An asparagine stands out on the first helix of this target, a MarR family transcriptional regulator from Streptomyces. Its polar amide lies among methionines, a phenylalanine and small alanines, so a binder meets hydrogen-bonding groups and nonpolar surface side by side. The binder here is a nanobody of 121 residues, numbered sequentially along the chain. All structures and changes in binding are computational predictions, with no measurement behind them.

Target sequence: MLGEMVLNFMAAHPDEAFTATAISRSIERSSGAIANSLVTLAKRGTVRQVTDQPRRYQYVPAQDASSATAGN

Starting nanobody: QVQLVESGGGLVQAGGSLRLSCAASGFTGTARMAWWYRQAPGKEREWVAAISLRFDMTWYADSVKGRFTISRDNAKNTVYLQMNSLKPEDTAVYYCNVLVEDSSGNRWDYWGQGTQVTVSA

This is the structural model for those sequences.
């Protein structure tokens, strides 16, 4: 549930990179729990870490269905 | 065949209102998120509004907050953008974008072809 809320929030702002603290302010959940969710989401490839100090994550866009079709 | 069809665009005077619709058909899977984007001539496409279809959470760009409302109709598989107090700066092609998760857990972005909104001074 928290991981999905974090992912949805980040997907709503796909061009922005966020710290766990910034996400915590926006969805009003523990920044520590969000940081753990971000690590899990990054391992799954749904977000990606873009800076180290501070750690910032950005949404990874889903596959584009209209451009992914190669067949006739 | 999956299709997203935007409608409701047109020419309107500043201060007026329009309601855009994005009708979805042919999906297999679960729609998770929907967005409206817009692109004015000579500018990059910009995000306007988003809705999480599971949580009914909504988000807006600062430039439209308080004037635009994103919503959905569960029964009609349709997403809306109600645009009030329109300004000439809102002139753009508006695009609907929907994220669908298939039964295998893969995530797919679908895009409509866009509908023109023109706001005259």
């Amino acid at each position: 549930m928290l991981g999905e809320m974090v992912l949805n929030f980040m997907a709503a702002h796909p061009d922005e990179a966020f710290t766990a603290t910034a996400i915590s302010r926006s969805i009003e959940r523990s920044s520590g729990a969000i940081a753990n969710s971000l690590v899990t989401l990054a391992k799954r490839g749904t977000v990606r870490q873009v800076t180290d100090q501070p750690r910032r994550y950005q949404y990874v866009p889903a596959q584009d269905a209209s451009s992914a079709t190669a067949g006739n | 065949q999956v299709q997203l069809v935007e409608s409701g665009g047109g020419l309107v005077q500043a201060g007026g209102s329009l309601r855009l619709s994005c009708a979805a058909s042919g999906f297999t899977g679960t729609a998770r998120m929907a967005w409206w984007y817009r692109q004015a001539p000579g500018k990059e496409r910009e995000w306007v509004a988003a809705i999480s279809l599971r949580f009914d959470m909504t988000w807006y760009a600062d430039s439209v907050k308080g004037r635009f409302t994103i919503s959905r109709d569960n029964a009609k598989n349709t997403v809306y953008l109600q645009m009030n107090s329109l300004k000439p700066e809102d002139t753009a092609v508006y695009y609907c974008n929907v994220l669908v998760e298939d039964s295998s857990g893969n995530r797919w972005d679908y895009w409509g072809q866009g509908t023109q909104v023109t706001v005259s001074a």

That asparagine is Asn8. In the starting model, the binder's CDR1 and CDR2, with framework residue Trp47, cover the target from Met1 to His13, while CDR3 runs along a second patch from the target's Tyr59 to Ala65. Each design makes substitutions in the binder and is compared with the parent sequence, meaning the best one so far.

Phe55Gly, in CDR2, ranks far lower than the parent sequence. The phenylalanine ring rests on the target's Met1, Glu4 and Met5, and without it the model finds no reliable binding pose. Glycine has no side chain to cover the methionines, and it may also loosen the loop.

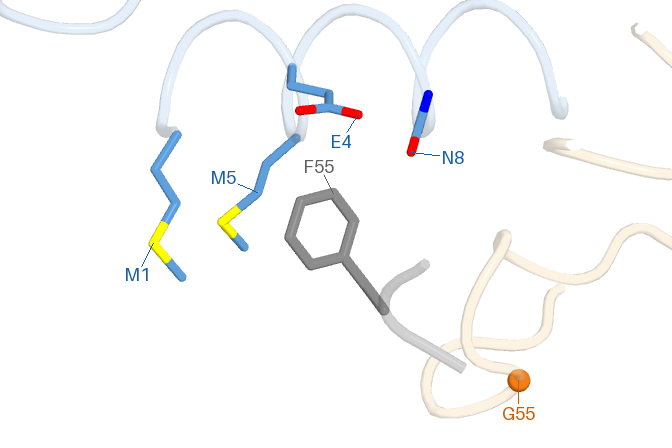
Phe55Gly laid onto the parent's pose, with the old side chain in gray, the new residue in orange and the target's Met1, Glu4, Met5 and Asn8 in blue. The close-ups each come from a single predicted structure, whose polar contacts are dashed; only those that persist from model to model count as bonds in the text.

The next design combines Met33Phe, Arg54Tyr and Tyr110Trp, and its predicted affinity is much lower. In the parent, Met33 of CDR1 lies against the target's Asn8, Ala11 and Ala12, Arg54 of CDR2 forms a salt bridge with Glu4, and Tyr110 of CDR3 touches Ala65. The design gives up that charge pair and adds rigid bulk, but with its placement uncertain, no single cause can be picked out.

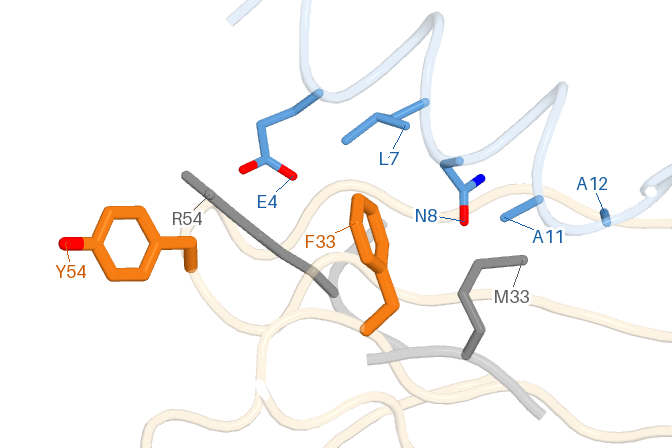
Met33Phe and Arg54Tyr beside the target's Glu4, Leu7, Asn8, Ala11 and Ala12.

Tyr110Phe ranks about level with the parent sequence, which stays in place. Either ring leans on the target's Ala65. An alanine methyl group offers nothing for a hydroxyl to bond with, which probably explains why removing it matters so little.

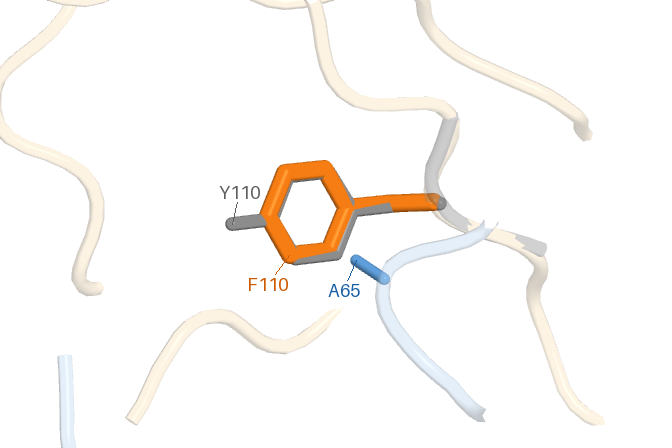
Tyr110Phe next to the target's Ala65.

Phe55Tyr is far inferior by the score. It adds only a hydroxyl to the ring that covers the target's Met1, Glu4 and Met5, yet the model can no longer place the binder with confidence. A polar tip may be costly near the methionines, or the longer side chain may not fit.

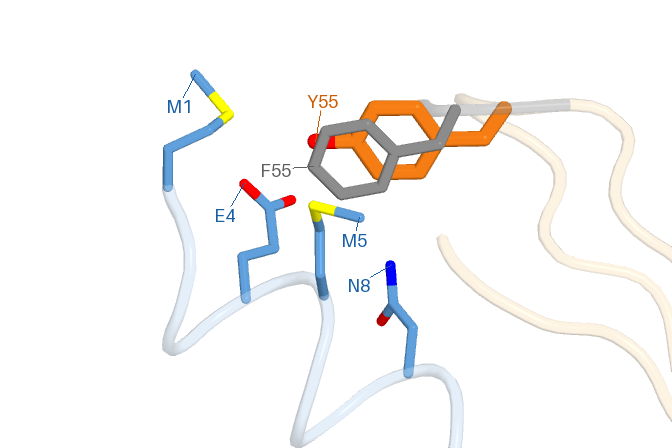
Phe55Tyr with the target's Met1, Glu4, Met5 and Asn8.

With Arg54Lys, Leu99Val and Arg107Pro together, the design ranks much lower. No dependable pose emerges. Lysine keeps the charge that faces the target's Glu4, and the binder's Leu99 only grazes the target. Arg107 of CDR3 does more: it lies against the target's Thr46 and Ala62 and hydrogen-bonds to Tyr59 and the backbones of Val60 and Gln63. Proline has neither a guanidinium group nor a backbone NH, making it the likeliest cause, though it is not tested alone.

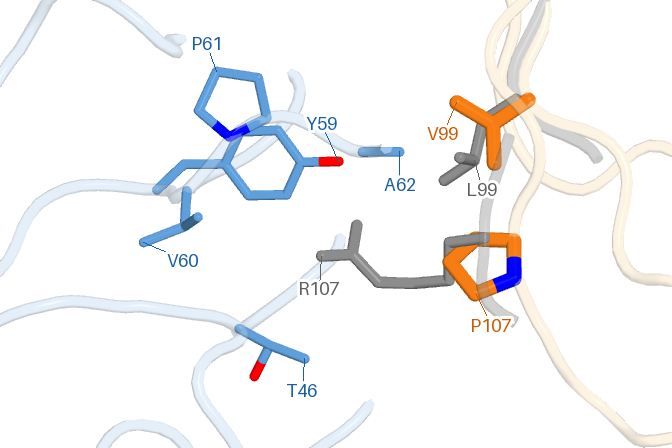
Arg107Pro and Leu99Val laid onto the parent's pose, near the target's Thr46, Tyr59, Val60, Pro61 and Ala62.

Leu99Met, in CDR3, is superior by the score and becomes the parent sequence. Like leucine, methionine only brushes the target's Tyr59 and Ala62, so its own contacts do not explain the gain. The binder's Asp109 now rests against Ala62, which suggests that the flexible, unbranched side chain lets the loop settle a little differently.

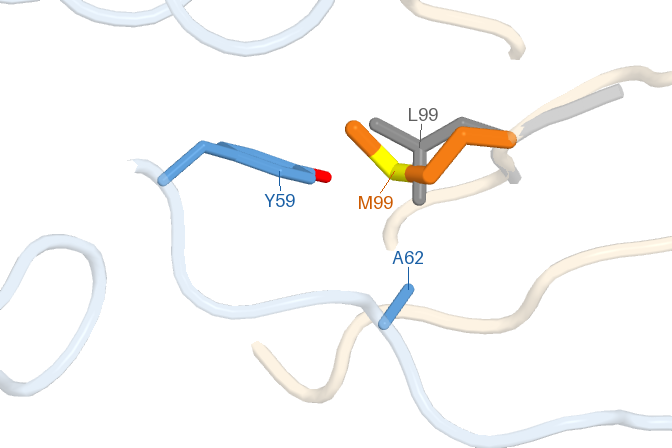
Leu99Met beside the target's Tyr59 and Ala62.

Predicted affinity is much lower for the combination of Arg32Tyr, Phe55Ile and Met99Asp. In the parent, Arg32 of CDR1 hardly reaches the target's Glu4, Phe55 covers the start of the helix, and Met99 sits at the edge of the second patch. The design has no trustworthy pose. A beta-branched residue at 55 or a new negative charge at 99 could be responsible, but the effects cannot be separated.

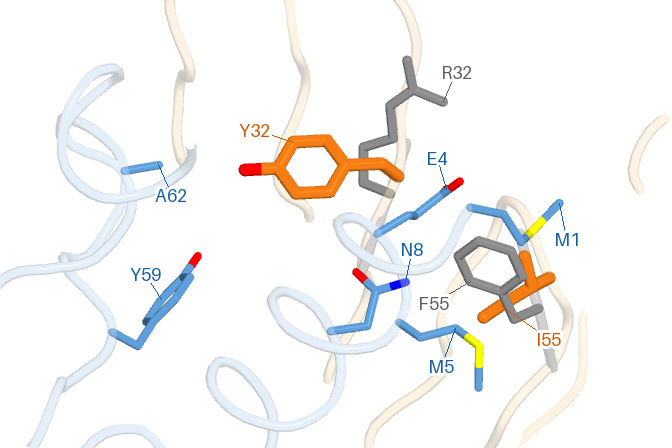
Phe55Ile and Arg32Tyr, with the target's Met1, Glu4, Met5, Asn8, Tyr59 and Ala62.

Ser52Val, in CDR2, ranks far below the parent sequence. The serine sits against the target's Asn8 and hydrogen-bonds to it, whereas the valine design cannot be positioned reliably. In this arrangement, valine would presumably crowd the amide while leaving it without its partner.

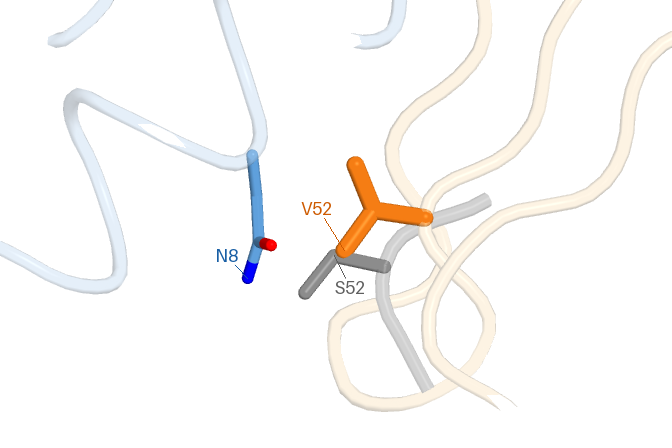
Ser52Val next to the target's Asn8.

For Phe55Thr, predicted affinity is much lower. The ring's contacts with the target's Met1, Glu4 and Met5 give way to an unresolved pose. Threonine is short and partly polar, and probably covers too little of this largely nonpolar surface.

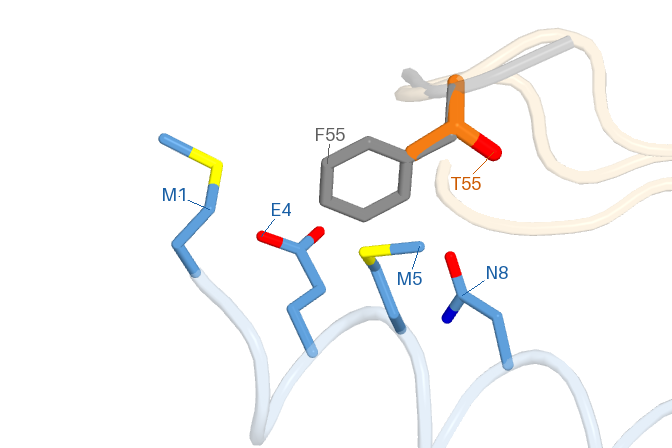
Phe55Thr laid onto the parent's pose, facing the target's Met1, Glu4, Met5 and Asn8.

A design with Ala50Gly, Trp59Leu and Asp109Thr ranks far higher, and all three substitutions pass into the parent sequence. The binder shifts on the helix. In CDR2, Ala50 had touched the target's Ala12, while Gly50 only skims Asn8. The binder's Trp59 had spread across Asn8, Phe9, Ala12 and His13; Leu59 keeps Asn8 and Phe9 and reaches the nonpolar Met5 and Ile27.

CDR1 moves too. Its Met33 trades the target's Ala11 and Ala12 for Glu4 and Leu7, and its Trp35 hydrogen-bonds to the backbone of Asn8 instead of Ala11. In CDR3, Thr109 retains the aspartate's contact with the target's Ala62 and its backbone bonds to Gln63 and Ala65. The smaller CDR2 residues plausibly permit a better fit, although this design alone cannot assign the credit.

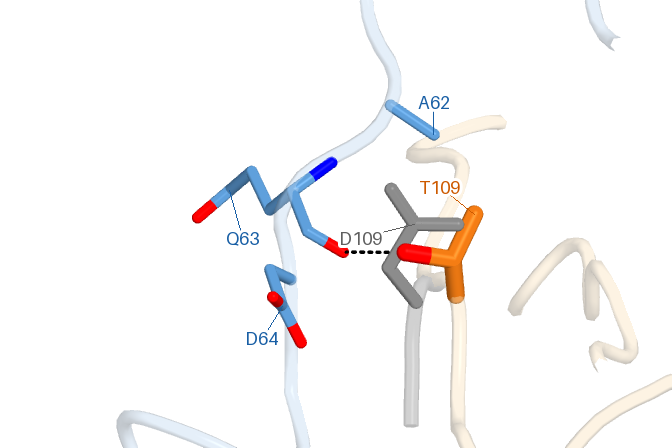
Asp109Thr alongside the target's Ala62, Gln63 and Asp64.

Gly50Ala, Leu59Trp and Met99Leu together are far inferior by the score. The binder slides back: Ala50 meets the target's Ala12, Trp59 lies on Phe9, Ala12 and His13, and the binder's Met33 and Trp35 return to their earlier partners. Leu99 again makes only glancing contact. Since this is the starting sequence plus Thr109, the threonine by itself appears insufficient to produce the shifted pose.

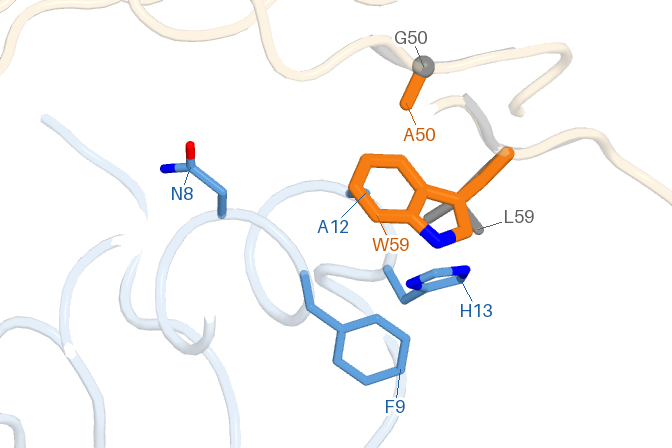
Leu59Trp and Gly50Ala, with the parent laid onto the new pose, near the target's Asn8, Phe9, Ala12 and His13.

The design carrying Trp35Thr, Arg107Phe and Thr109His ranks much lower. In the parent, Trp35 hydrogen-bonds to the target's Asn8 and covers Ala11 and Ala12, while Arg107 bonds to the target's Tyr59 and Val60, and Thr109 pairs with the backbone nearby. Threonine lacks the indole's reach and phenylalanine's ring cannot donate the arginine's hydrogen bonds. Both patches may therefore suffer at once, and the model settles on no clear pose.

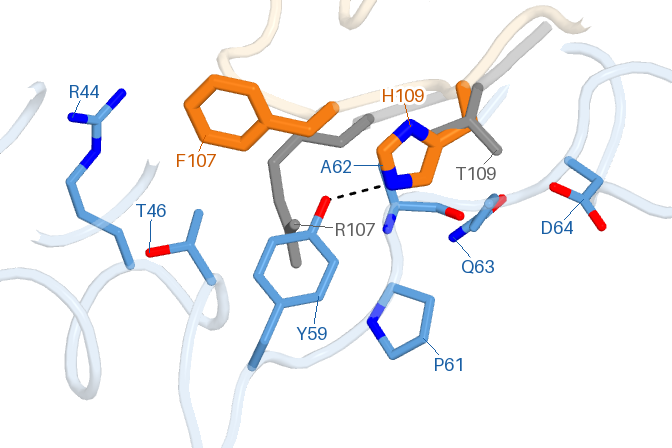
Arg107Phe and Thr109His among the target's Arg44, Thr46, Tyr59, Pro61, Ala62, Gln63 and Asp64.

When Gly50Ala and Leu59Trp are joined by Trp108Phe, predicted affinity is much lower. Phe108 in CDR3 keeps the tryptophan's contacts with the target's Gln63 and Ala65. The larger change is on the helix, where Ala50 returns to the target's Ala12, Trp59 gives up Met5 and Ile27, and the binder's Met33 leaves Glu4 and Leu7. Met99 is retained this time, which points to positions 50 and 59 as the ones that set the pose.

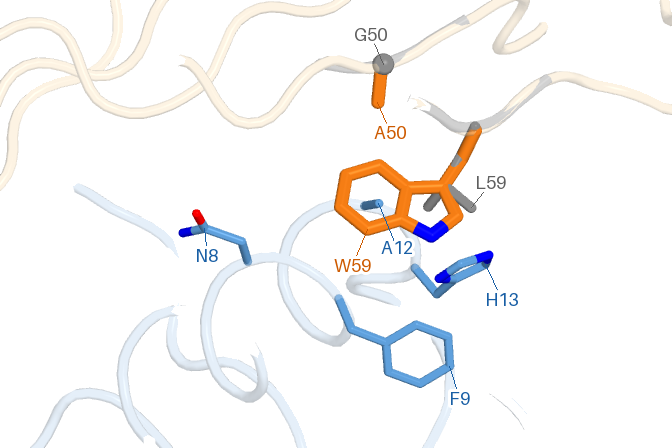
Leu59Trp and Gly50Ala, with the parent laid onto the new pose, against the target's Asn8, Phe9, Ala12 and His13.

Gly50Pro, Leu59Phe and Tyr110Phe give a design that is far inferior by the score. Phe110 still touches the target's Ala65, as it did when that substitution was neutral on its own. Pro50, however, sits on the target's Ala12, and Phe59 lies on Phe9, Ala12 and His13, away from Met5 and Ile27. The binder's Trp35 loses its bond to the Asn8 backbone. Extra bulk at 50 and 59 again seems to displace the binder.

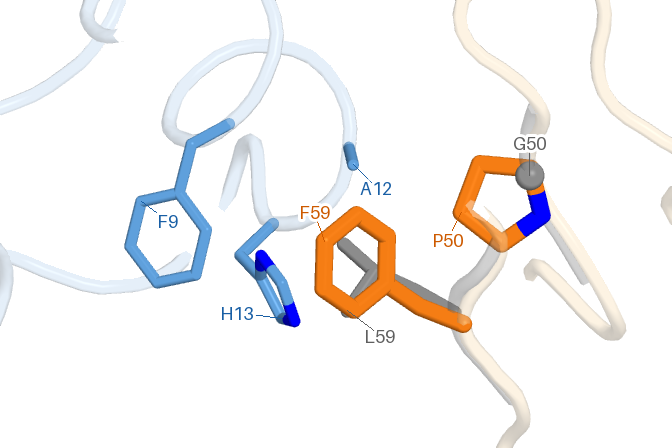
Leu59Phe and Gly50Pro, with the parent laid onto the new pose, beside the target's Phe9, Ala12 and His13.

Phe55Leu leaves predicted affinity essentially unchanged and is not carried forward. In the shifted pose, phenylalanine touches the target's Met1 and Glu4, and leucine does the same, while the binder's Ser52 gains contact with Glu4. A sizeable nonpolar side chain seems sufficient here, aromatic or not. Glycine, threonine and tyrosine were tested only in the earlier pose, so the comparison with them is indirect.

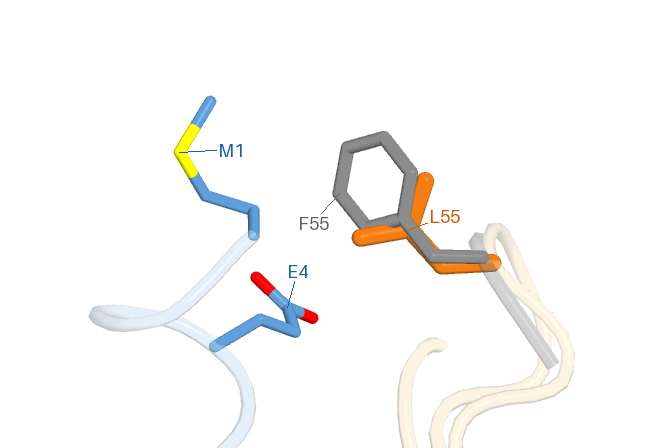
Phe55Leu with the target's Met1 and Glu4.

Leu59Trp on its own ranks far lower. Leucine fits among the target's Met5, Asn8, Phe9 and Ile27, and replacing it leaves no convincing pose, even with Gly50 still in the binder. This isolates position 59 as important, probably because the indole is too large for the space leucine occupies.

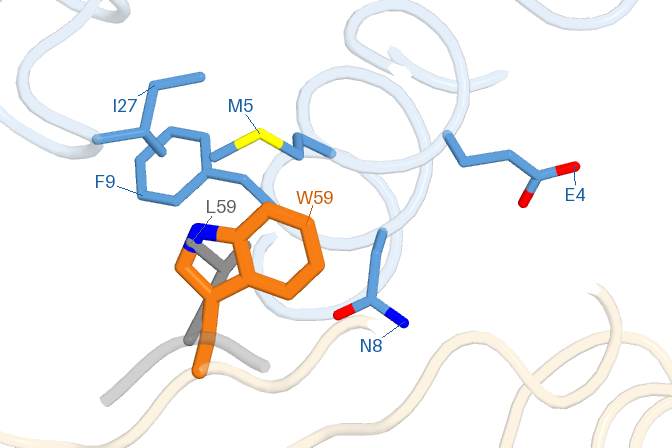
Leu59Trp among the target's Glu4, Met5, Asn8, Phe9 and Ile27.

Ser52Val, now made in the shifted pose, is superior by the score and joins the parent sequence. Here the serine hydrogen-bonds to the target's Glu4 rather than Asn8, and valine exchanges that bond for close contact with both residues. The binder's Trp35 already bonds to Asn8, so the hydroxyl may have become dispensable and filling the space more useful. The same substitution ranked far lower before the shift, showing how much a position's preference depends on its surroundings.

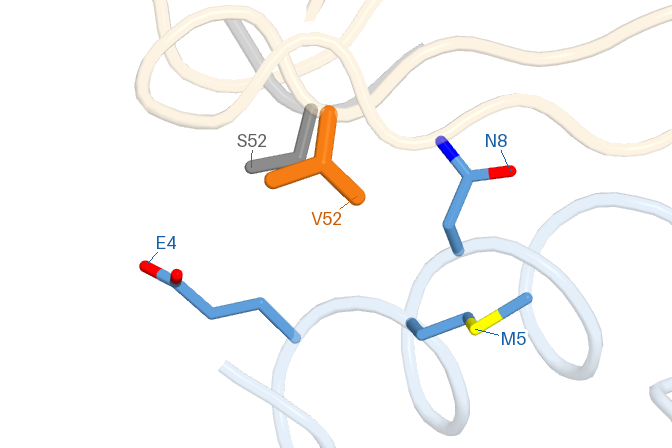
Ser52Val beside the target's Glu4, Met5 and Asn8.

Combining Met33Leu, Val52Gln and Tyr110Leu makes predicted affinity much lower. In the parent, Met33 and Val52 both press on the target's Glu4 and Asn8, with Met33 also reaching Leu7, while Tyr110 covers Ala65. A branched leucine and a longer, polar glutamine could disturb that fit around Asn8, but the pose is too uncertain to tell which substitution matters.

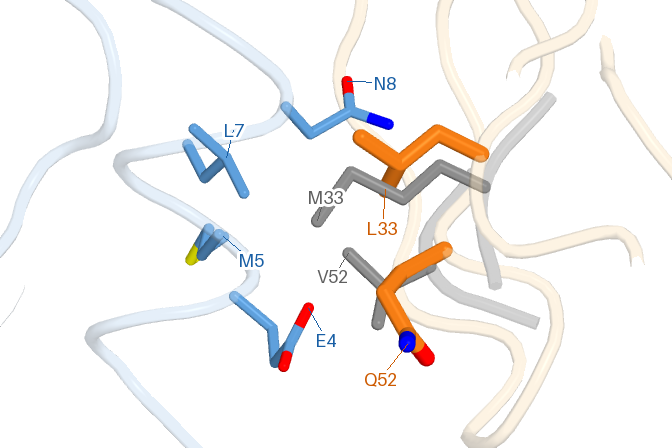
Met33Leu and Val52Gln near the target's Glu4, Met5, Leu7 and Asn8.

Leu59Tyr ranks far below the parent sequence. The leucine's fit against the target's Met5, Asn8, Phe9 and Ile27 is replaced by no credible pose. As with tryptophan, a rigid aromatic ring appears to suit this spot poorly, and tyrosine also brings a hydroxyl toward mostly nonpolar neighbours.

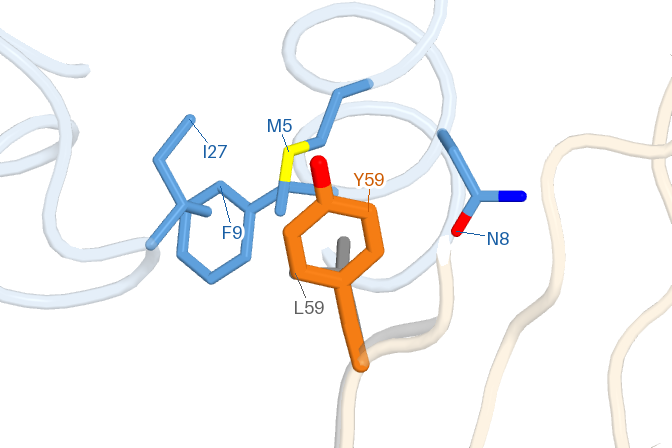
Leu59Tyr laid onto the parent's pose, among the target's Met5, Asn8, Phe9 and Ile27.

The best design overall carries Ala50Gly, Ser52Val, Trp59Leu, Leu99Met and Asp109Thr. It ranks far higher than the starting nanobody, and its interface is predicted with confidence.

Final sequence: QVQLVESGGGLVQAGGSLRLSCAASGFTGTARMAWWYRQAPGKEREWVAGIVLRFDMTLYADSVKGRFTISRDNAKNTVYLQMNSLKPEDTAVYYCNVMVEDSSGNRWTYWGQGTQVTVSA

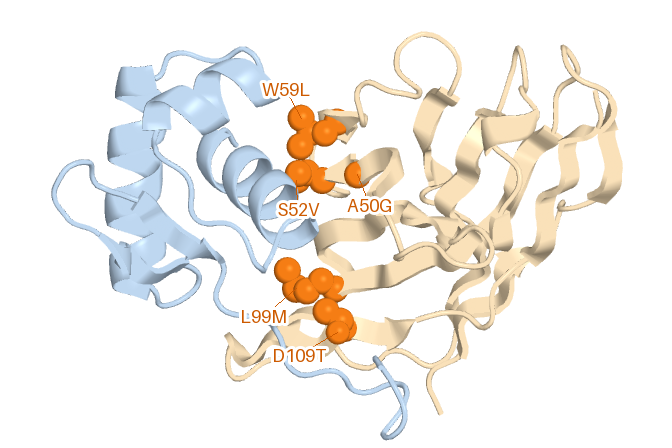
The whole final complex, with the target in pale blue, the binder in pale orange and the side chains that differ from the start as orange spheres.

On the target's first helix, the predictions favor a binder that surrounds Asn8 with compact nonpolar side chains while supplying its hydrogen bonds, here from the binder's Trp35 and the backbone of Ile51. The clearest preference is for leucine at binder position 59, against the target's Met5, Phe9 and Ile27, alongside glycine at 50, although glycine's own contribution is not isolated. In that pose, valine is favored over serine at 52, Met33 reaches the target's Leu7, and position 55 accepts phenylalanine or leucine over the target's Met1.

At the second patch, the favored design keeps Arg107 bonded to the target's Tyr59 and Val60, and pairs the backbone of binder residues 107 and 109 with the target's Gln63 and Ala65. Methionine is preferred to leucine at 99, and either tyrosine or phenylalanine serves at 110. The predictions argue against aromatic rings at binder position 59, against small or hydroxyl-bearing residues at 55, and against valine at 52 while serine there is bonded to the target's Asn8. Replacing the binder's Met33, Trp35 or Arg107 also looks risky, though each is changed only in combination with other substitutions.